Engineer: What is the target?

Analyst: It is the late endosomal/lysosomal adaptor and MAPK and MTOR activator 4 from Strongyloidea, a group of nematodes; the chain shown may be one domain of it. Its family is known for helping to anchor mTOR signalling at the lysosome.

Engineer: These are the sequences to work from. The binder is an antibody Fv, numbered sequentially along each chain.
Target: MALDANFPFRWQIPDLCGYMVLSDGAILKSGGELSNRENIMPIIEKIMNMANLDVLPNTKFYQITVSYPEHFYAISQSGKYTYIVKRKVHA
Starting binder: VH: EVQLVQSGPEVKKPGASIKVSCRASGYTSTDASYTWVRQAPGQGLEWMGWISPQSGNTNSAQKFQGRVTMTTDTSTSTAYMEVRSLRSDDTAVYYCARIEADLLRDTDSFYWGQGTLVTVSS VL: DIVMTQSPLSLPVTLGQPASISCRSSRGLVDSNGYRGLNWFQQRPGQSPRRLIHNASNRDSGVPDRFSGSGSRTDFTLKISRVEAEDVGVYYCMQPFDPSPTFGQGTKVEIK

In silico complex, binder last:
Amino acid sequence: MALDANFPFRWQIPDLCGYMVLSDGAILKSGGELSNRENIMPIIEKIMNMANLDVLPNTKFYQITVSYPEHFYAISQSGKYTYIVKRKVHA
Amino acid sequence: EVQLVQSGPEVKKPGASIKVSCRASGYTSTDASYTWVRQAPGQGLEWMGWISPQSGNTNSAQKFQGRVTMTTDTSTSTAYMEVRSLRSDDTAVYYCARIEADLLRDTDSFYWGQGTLVTVSS
Amino acid sequence: DIVMTQSPLSLPVTLGQPASISCRSSRGLVDSNGYRGLNWFQQRPGQSPRRLIHNASNRDSGVPDRFSGSGSRTDFTLKISRVEAEDVGVYYCMQPFDPSPTFGQGTKVEIK
Repeated sequence: MALDANFPFRWQIPDLCGYMVLSDGAILKSGGELSNRENIMPIIEKIMNMANLDVLPNTKFYQITVSYPEHFYAISQSGKYTYIVKRKVHA
Repeated sequence: EVQLVQSGPEVKKPGASIKVSCRASGYTSTDASYTWVRQAPGQGLEWMGWISPQSGNTNSAQKFQGRVTMTTDTSTSTAYMEVRSLRSDDTAVYYCARIEADLLRDTDSFYWGQGTLVTVSS
Repeated sequence: DIVMTQSPLSLPVTLGQPASISCRSSRGLVDSNGYRGLNWFQQRPGQSPRRLIHNASNRDSGVPDRFSGSGSRTDFTLKISRVEAEDVGVYYCMQPFDPSPTFGQGTKVEIK
């Protein structure tokens, strides 16, 4: 399947390239470039575990951003859900 | 609930510029964009441009390129749209809109400000 | 730019009767996966616009079920199954695609 027909956000929020919503280690929803990307879940978990280490001054983050030259990933938590969003960036 | 409050009406002379503000409140999602739309008296809606508060990316309709600047200030949850070199045919109500993704439900919501009347007259 | 053409531009309606508004795009709204993209907005007199329909046929939250959208490619329709007095206003279609979103001219709905 070439394109995700259920990814309506690309035309309303044009820089949103993909997303994933996790709960209890499972993908609840995903879309765009992150559609069903189970192979990145262990990496996300490692990143989140590093952000929650006791050695950091604040044990509760609201967002982690991993930035690349033309895109970034934002990882956030709200309630029991973890959100991973990929966004493009143009200079 | 999301509310958008825009700056008040203004009267400007040709050649001046106008900066309209749009303050958002009551939202929790950062997966959003702002769109600016105008409406001349007695006429239809005209799309002007959009901005992403997260990435800073913008795009504007070709008609406005070079004259319109859109920005956001995340610390105050405010979007701005500036039109330079105003002409009498820029007289319109200027609307901001915030489009929010609901990633769990794979849908979006479209919220509008109350509009800002800008009158350009000699 | 994609030109969106609405008809009729003025639509006098009788309370309780159905109404239909047409919107045609100058190019097929491209979607190899079934996403049509078309939005419908309502603007009541003196108010901000309100989205009724997204992706051609999906009602927004809080929109009465008497409103329905249909169509694909270049031809789209908004229907009101039973017109009520509160339905007076101007209705706009909008395509959201590159290079720039565009609105139709609007259809003014009035009670005759």

Analyst: Both the structures and the shifts in binding discussed here are a computer model's predictions, not observations.

Engineer: Where is the site?

Analyst: It combines a helical stretch around target F9, W11 and Q12, the loop I13 to L16, and strands carrying Y19, K29, F72, Y81, Y83, V85 and R87. It is largely greasy and aromatic, with basic residues at its edges. The heavy chain covers most of it, while the light chain sits near W11 and the target's N-terminus. The starting binder is the first template.

Engineer: Does heavy-chain D102W + light-chain N33W confer improved recognition of the target?

Analyst: No, recognition is predicted to worsen, and the template stays. In CDR-L1, light-chain N33 packs on target L3 and hydrogen-bonds to its backbone. Heavy-chain D102, in CDR-H3, has no steady contact. The model cannot place either tryptophan reliably. Plausibly, the bulky ring cannot replace asparagine's polar contact, but the pair is not separated.

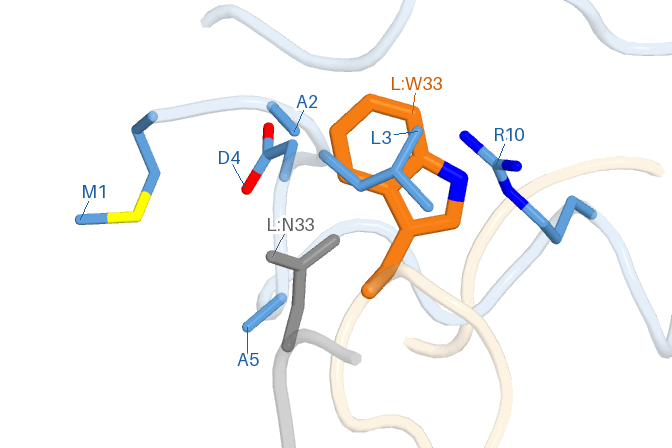
Light-chain N33W laid onto the earlier pose, with the old side chain gray, the new one orange and target residues including L3 and A5 blue. Here and below, any dashes link polar atoms that lie close in one sampled model; the discussion ignores those that don't recur across predictions.

Engineer: Predict the direction in which heavy-chain E100G + A101G shifts affinity for the target.

Analyst: Downward; affinity likely drops, so the template is unchanged. Both positions are in CDR-H3. A101 packs on target F9 and E100 only grazes I13; neither glycine has a dependable placement. Glycine has no side chain to offer F9, which may be part of the cost.

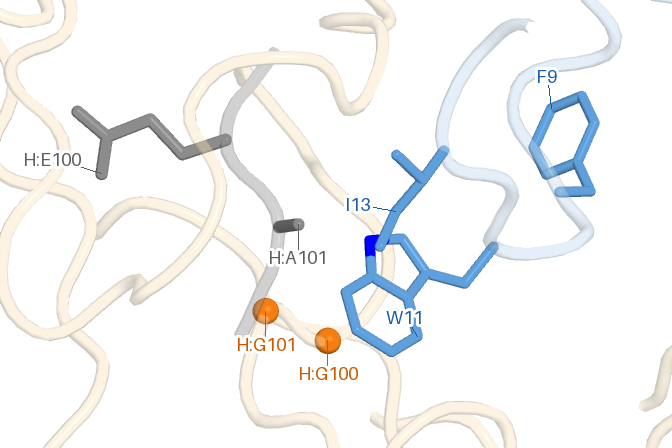
Heavy-chain E100G and A101G near target F9, W11 and I13.

Engineer: What happens to binding if we go with heavy-chain W50M + L104Y?

Analyst: It is predicted to get weaker, and the template holds. W50, in CDR-H2, packs on target P14 and D15; L104, in CDR-H3, packs on L28 and Y81. The model gives no trustworthy position for M50 or Y104. Losing the broad aromatic face beside P14 may hurt, though the fault could lie with either replacement.

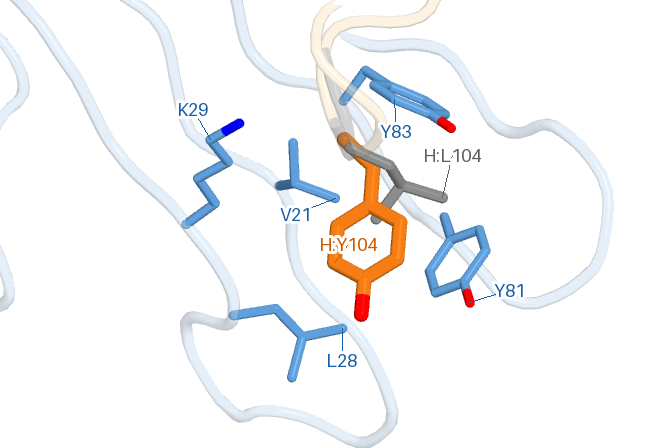
Heavy-chain L104Y near target L28, Y81 and Y83.

Engineer: Will heavy-chain S33W + light-chain Y35S let the binder engage the target more strongly?

Analyst: No, less strongly, by the model's estimate; the template remains. In CDR-H1, heavy-chain S33 hydrogen-bonds to the backbone of target Q12 and packs on I13. In CDR-L1, light-chain Y35 hydrogen-bonds to the backbone of P8 and packs on P8 and W11. Neither new side chain is placed with confidence. One site gains bulk while the other loses an aromatic ring, and either could be to blame.

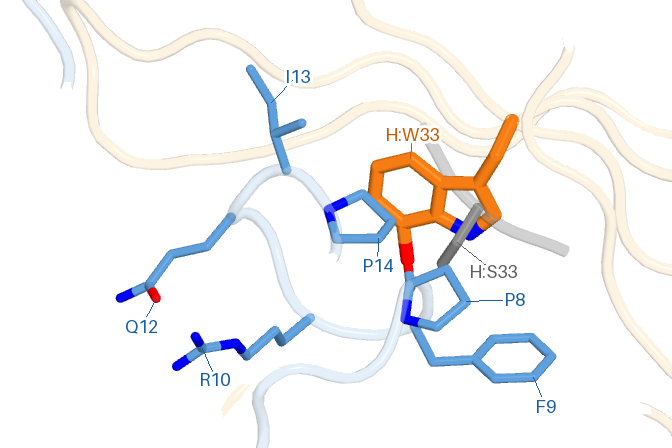
Heavy-chain S33W near target Q12, I13 and P14.

Engineer: True or false: heavy-chain D31G + light-chain Y35Q makes the binder a weaker binder of the target.

Analyst: True, it is predicted to become weaker, and the template stands. Heavy-chain D31, in CDR-H1, forms a salt bridge with target R87, which uncharged glycine cannot make. Light-chain Y35 again contacts P8 and W11, and glutamine brings no ring. Neither replacement settles into a clear pose, so their shares of the loss are unknown.

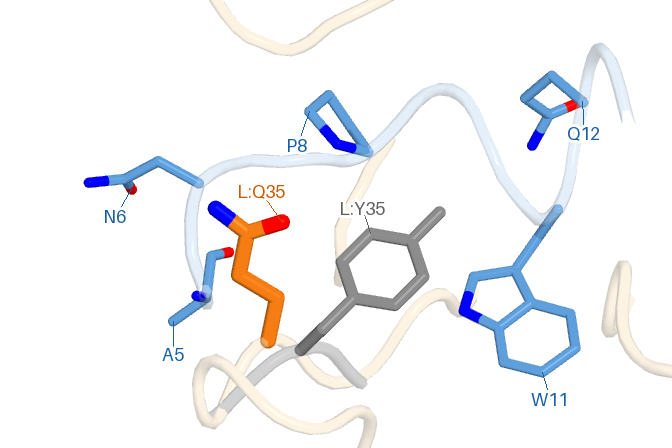
Light-chain Y35Q laid onto the earlier pose, near target P8, W11 and Q12.

Engineer: Does heavy-chain T107V + F110L make this binder stickier to the target?

Analyst: Yes, stickier, according to the prediction, and this pair is carried into the template. Both residues are in CDR-H3. Position 107 grazes target F9 before and after, while 110 gives up a faint touch on Q12. Elsewhere, light-chain D31 gains a salt bridge with R10. That may help, but the contacts at the replaced positions do not explain the gain.

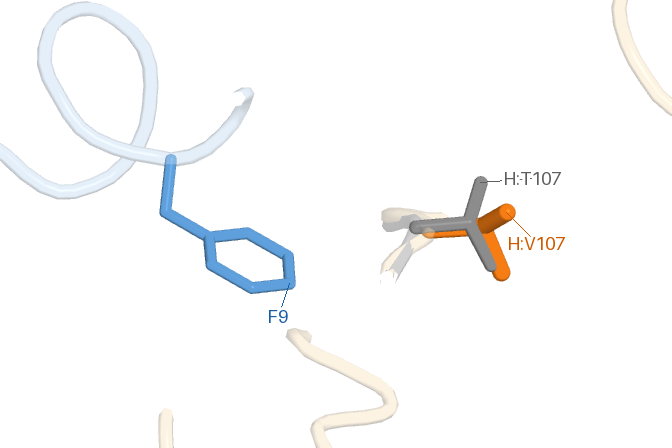
Heavy-chain T107V near target F9.

Engineer: Does heavy-chain L104Y + light-chain F97Y confer improved recognition of the target?

Analyst: No, recognition is predicted to worsen, and by a large margin. The template is kept. Heavy-chain L104 packs on target L28 and Y81; light-chain F97, in CDR-L3, packs on W11. Neither tyrosine gets a reliable position. Each replacement adds a polar hydroxyl at a greasy contact, a possible but unisolated cause.

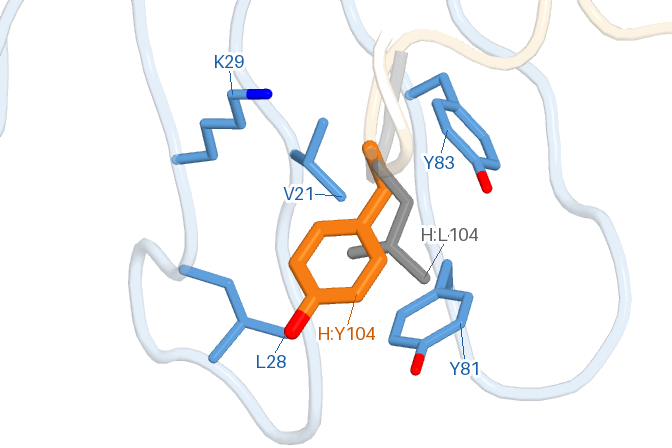
Heavy-chain L104Y, modelled in the current template, near target L28, Y81 and Y83.

Engineer: Predict the direction in which heavy-chain T30N + L104S shifts affinity for the target.

Analyst: Downward; affinity likely drops a long way, and the template does not change. T30, in CDR-H1, only skims target R87, whereas L104 packs on L28 and Y81. The model commits to no pose for N30 or S104. Serine is small and polar, so lost greasy contact at 104 is the likelier reason, though not a proven one.

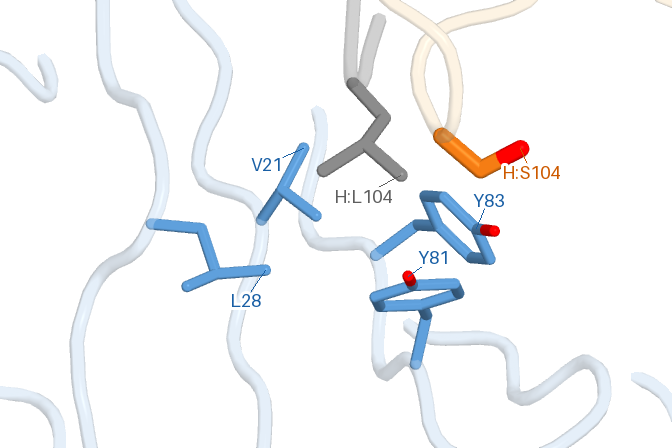
Heavy-chain L104S near target V21, L28 and Y81.

Engineer: What happens to binding if we go with heavy-chain D31H + D108K?

Analyst: It is predicted to get much weaker, so the template stays put. D31 holds its salt bridge with target R87, and D108, in CDR-H3, packs on F9. Both new side chains are left without a firm placement. Histidine lacks the negative charge that pairs with R87, and lysine puts a positive charge near F9; either may contribute.

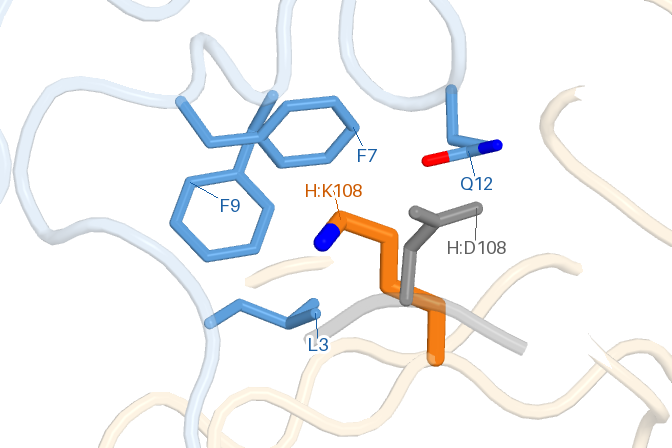
Heavy-chain D108K near target F9 and Q12.

Engineer: Will light-chain N33Q + P96T let the binder engage the target more strongly?

Analyst: No, less strongly, the model suggests; the template is retained. N33 packs on target L3 and A5, but Q33 keeps only A5. In CDR-L3, P96 packs on W11, while T96 merely brushes W11 and Q12. Light-chain D31 and Y35 also lose hydrogen bonds to W11 and Q12. The thinner light-chain contact probably accounts for the drop.

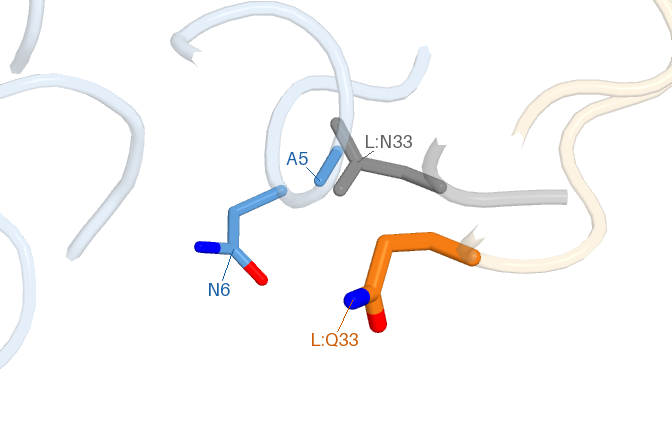
Light-chain N33Q near target A5 and N6, with the old binder laid onto the new pose.

Engineer: True or false: heavy-chain S55E + L103W makes the binder a weaker binder of the target.

Analyst: True, it is expected to become weaker, and the template is not replaced. S55, in CDR-H2, hydrogen-bonds to target D15 and packs on F72; E55 has no steady contact. In CDR-H3, L103 packs on F9, Y19 and Y83; W103 drops F9 but reaches I13, L16 and V85. The pose shifts, and heavy-chain S33 loses its hydrogen bond to Q12's backbone. Glutamate's charge may be repelled by D15.

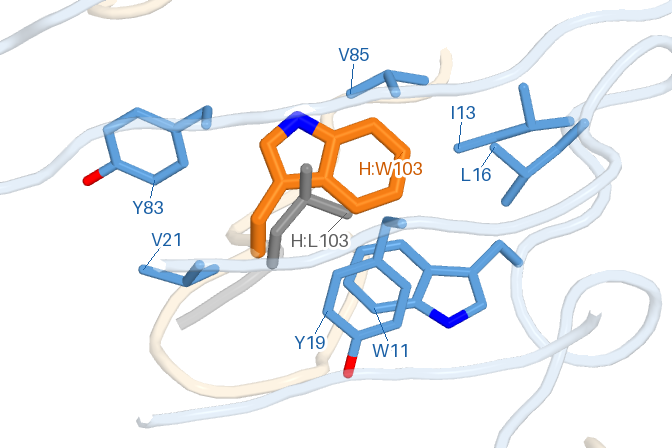
Heavy-chain L103W near target I13, L16, Y19, Y83 and V85.

Engineer: Does heavy-chain W50M + light-chain N33L make this binder stickier to the target?

Analyst: No, far less sticky in the prediction, and the template survives. Heavy-chain W50 packs on target P14 and D15, and light-chain N33 on L3 and A5. Neither M50 nor L33 is located convincingly. As with the earlier W50M pair, losing the aromatic ring may matter, but again a second replacement clouds the picture.

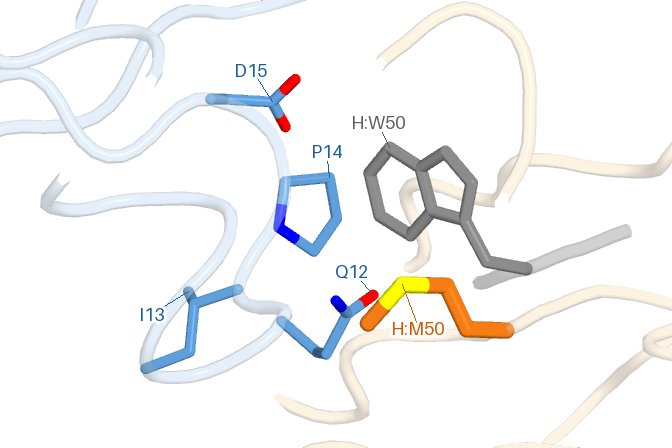
Heavy-chain W50M near target P14 and D15.

Engineer: Does heavy-chain L103F + D106E confer improved recognition of the target?

Analyst: Yes, recognition is predicted to improve, and the pair joins the template. Both are in CDR-H3. F103 keeps L103's packing on target F9, Y19 and Y83 and adds L16 and V85. E106 keeps D106's hydrogen bond to Y19 and its contact with K29, and adds packing on P8 and Y19. A larger ring in a greasy area and a longer acid near a lysine both look favorable; their shares are unknown.

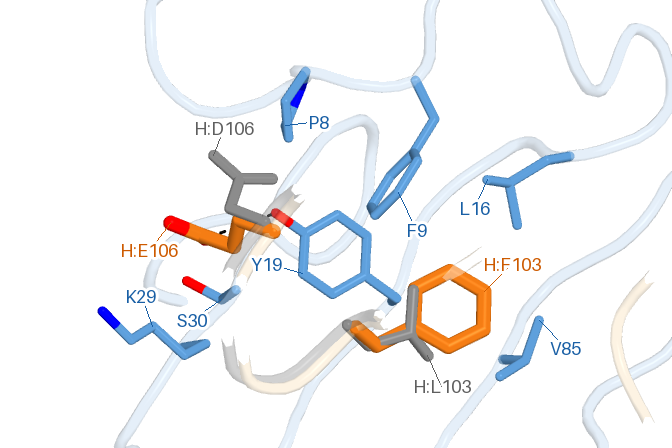
Heavy-chain L103F and D106E near target L16, Y19, K29 and V85.

Engineer: Predict the direction in which heavy-chain F103H + L104I shifts affinity for the target.

Analyst: Downward; affinity likely drops sharply, and the template is untouched. F103 packs on target F9, L16, Y19, Y83 and V85, and L104 on Y81. The model finds no secure pose for H103 or I104. Histidine is more polar than phenylalanine and suits such greasy surroundings less well, which may explain part of the fall.

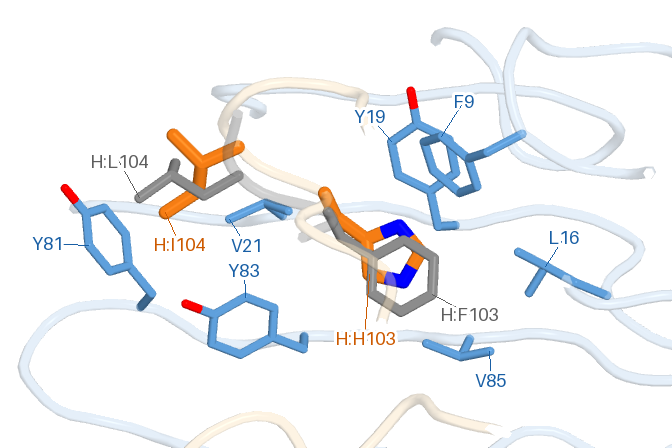
Heavy-chain F103H and L104I near target L16, Y19, Y81 and V85.

Engineer: What happens to binding if we go with heavy-chain N57S + D108M?

Analyst: It is predicted to improve, and the template takes on both replacements. In CDR-H2, S57 keeps N57's packing on target H90 but loses the hydrogen bond to K88's backbone. In CDR-H3, M108 keeps D108's packing on F9 and Q12 and adds I13. Heavy-chain I99 also gains I13, and light-chain R51 a hydrogen bond to Q12. Greasy methionine probably suits F9 and I13 better than a charged aspartate.

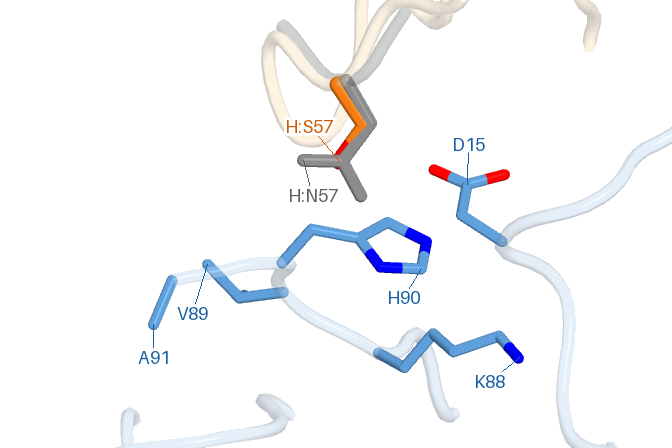
Heavy-chain N57S near target K88, V89 and H90.

Engineer: Will heavy-chain W50Y + F103Y let the binder engage the target more strongly?

Analyst: No, less strongly, on the model's reckoning; the template carries on. Y50 keeps W50's packing on target P14, loses D15 and gains a hydrogen bond to H90. Y103 keeps F103's contacts and adds F9. Locally that looks no poorer, but the pose shifts: heavy-chain Q54 leaves R87, and I99 leaves Q12 and I13. Those losses may outweigh the gains.

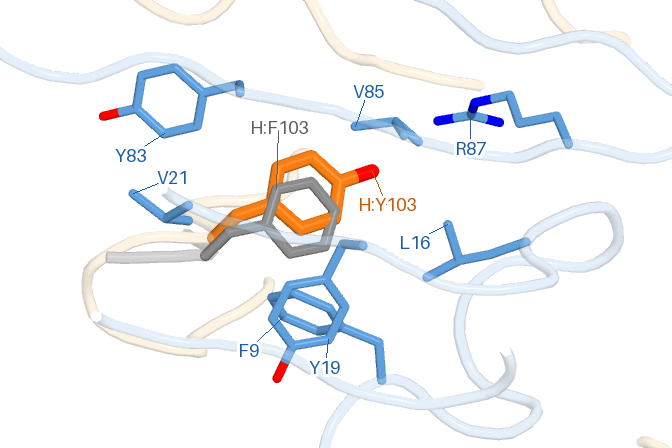
Heavy-chain F103Y near target F9, L16, Y19, Y83 and V85.

Engineer: True or false: heavy-chain S33F + L104I makes the binder a weaker binder of the target.

Analyst: True, it is predicted to become much weaker, and the template stays. S33 now only grazes target Q12 and I13; F33 packs on both and on P14. I104 keeps L104's contact with Y81 and adds V21. Yet the pose shifts, heavy-chain S52 loses its hydrogen bond to D15, and I99 loses Q12 and I13. The added bulk at 33 may force that shift.

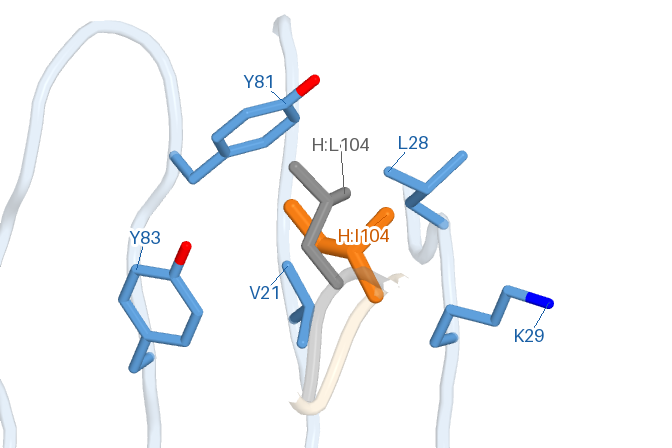
Heavy-chain L104I near target V21, L28 and Y81.

Engineer: Does heavy-chain S33Y + I99W make this binder stickier to the target?

Analyst: No, less sticky, the model predicts, so the template is kept. Y33 packs on target Q12, I13 and P14 and hydrogen-bonds to Q12's backbone, while W99, in CDR-H3, keeps I99's contact with Q12 but loses I13. The pose shifts again. The listed contacts do not fully explain the loss; two larger side chains may simply crowd this area.

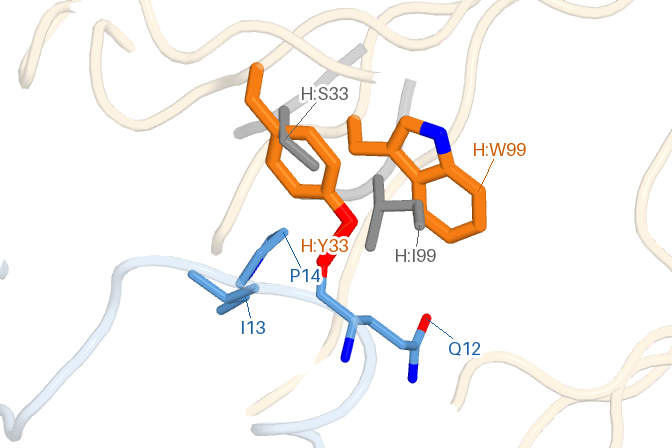
Heavy-chain S33Y and I99W near target Q12, I13 and P14.

Engineer: Which design is best overall?

Analyst: The current template, with heavy-chain N57S, L103F, D106E, T107V, D108M and F110L. It is predicted to bind far better than the starting binder, with moderate confidence in its interface.
Final binder: VH: EVQLVQSGPEVKKPGASIKVSCRASGYTSTDASYTWVRQAPGQGLEWMGWISPQSGSTNSAQKFQGRVTMTTDTSTSTAYMEVRSLRSDDTAVYYCARIEADFLREVMSLYWGQGTLVTVSS VL: DIVMTQSPLSLPVTLGQPASISCRSSRGLVDSNGYRGLNWFQQRPGQSPRRLIHNASNRDSGVPDRFSGSGSRTDFTLKISRVEAEDVGVYYCMQPFDPSPTFGQGTKVEIK

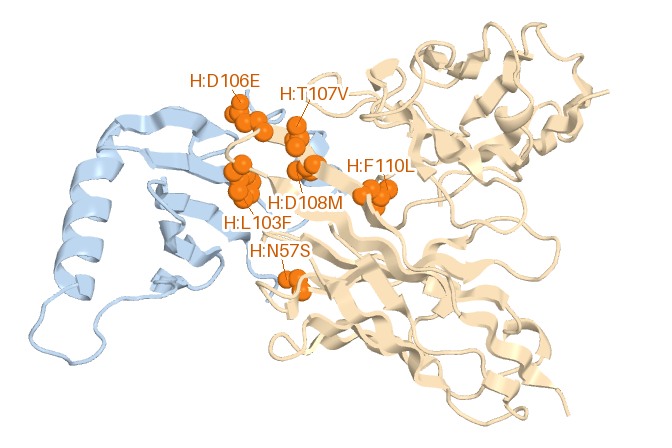
The whole final complex, with the target pale blue, the binder pale orange and the side chains that differ from the start as orange spheres.

Engineer: What does this target want from a binder?

Analyst: The predictions favor a greasy CDR-H3 core with acids at its rim. Heavy-chain 103 does best as phenylalanine against target L16, Y19, Y83 and V85; tryptophan, histidine and tyrosine all appear in weaker pairs. Leucine is favored at 104, where tyrosine, serine and isoleucine each accompany a loss. Methionine suits 108, facing F9 and I13, and lysine there belongs to a much weaker pair.

For charge, the predictions favor heavy-chain D31 opposite R87 and E106 near K29. In CDR-H2, they favor tryptophan at 50 against P14 and D15, and a small serine at 55, where an acid would face D15. Serine at heavy-chain 33 also looks best left small, since tryptophan, phenylalanine and tyrosine all come with losses.

On the light chain, P96 and F97 pack on W11, and every pair that alters N33, Y35, P96 or F97 is predicted to be weaker. Every step joins two replacements, so these are leanings about single positions, not isolated effects. What to avoid is extra bulk at heavy-chain 33, polar side chains in the greasy core, and loss of the acid facing R87.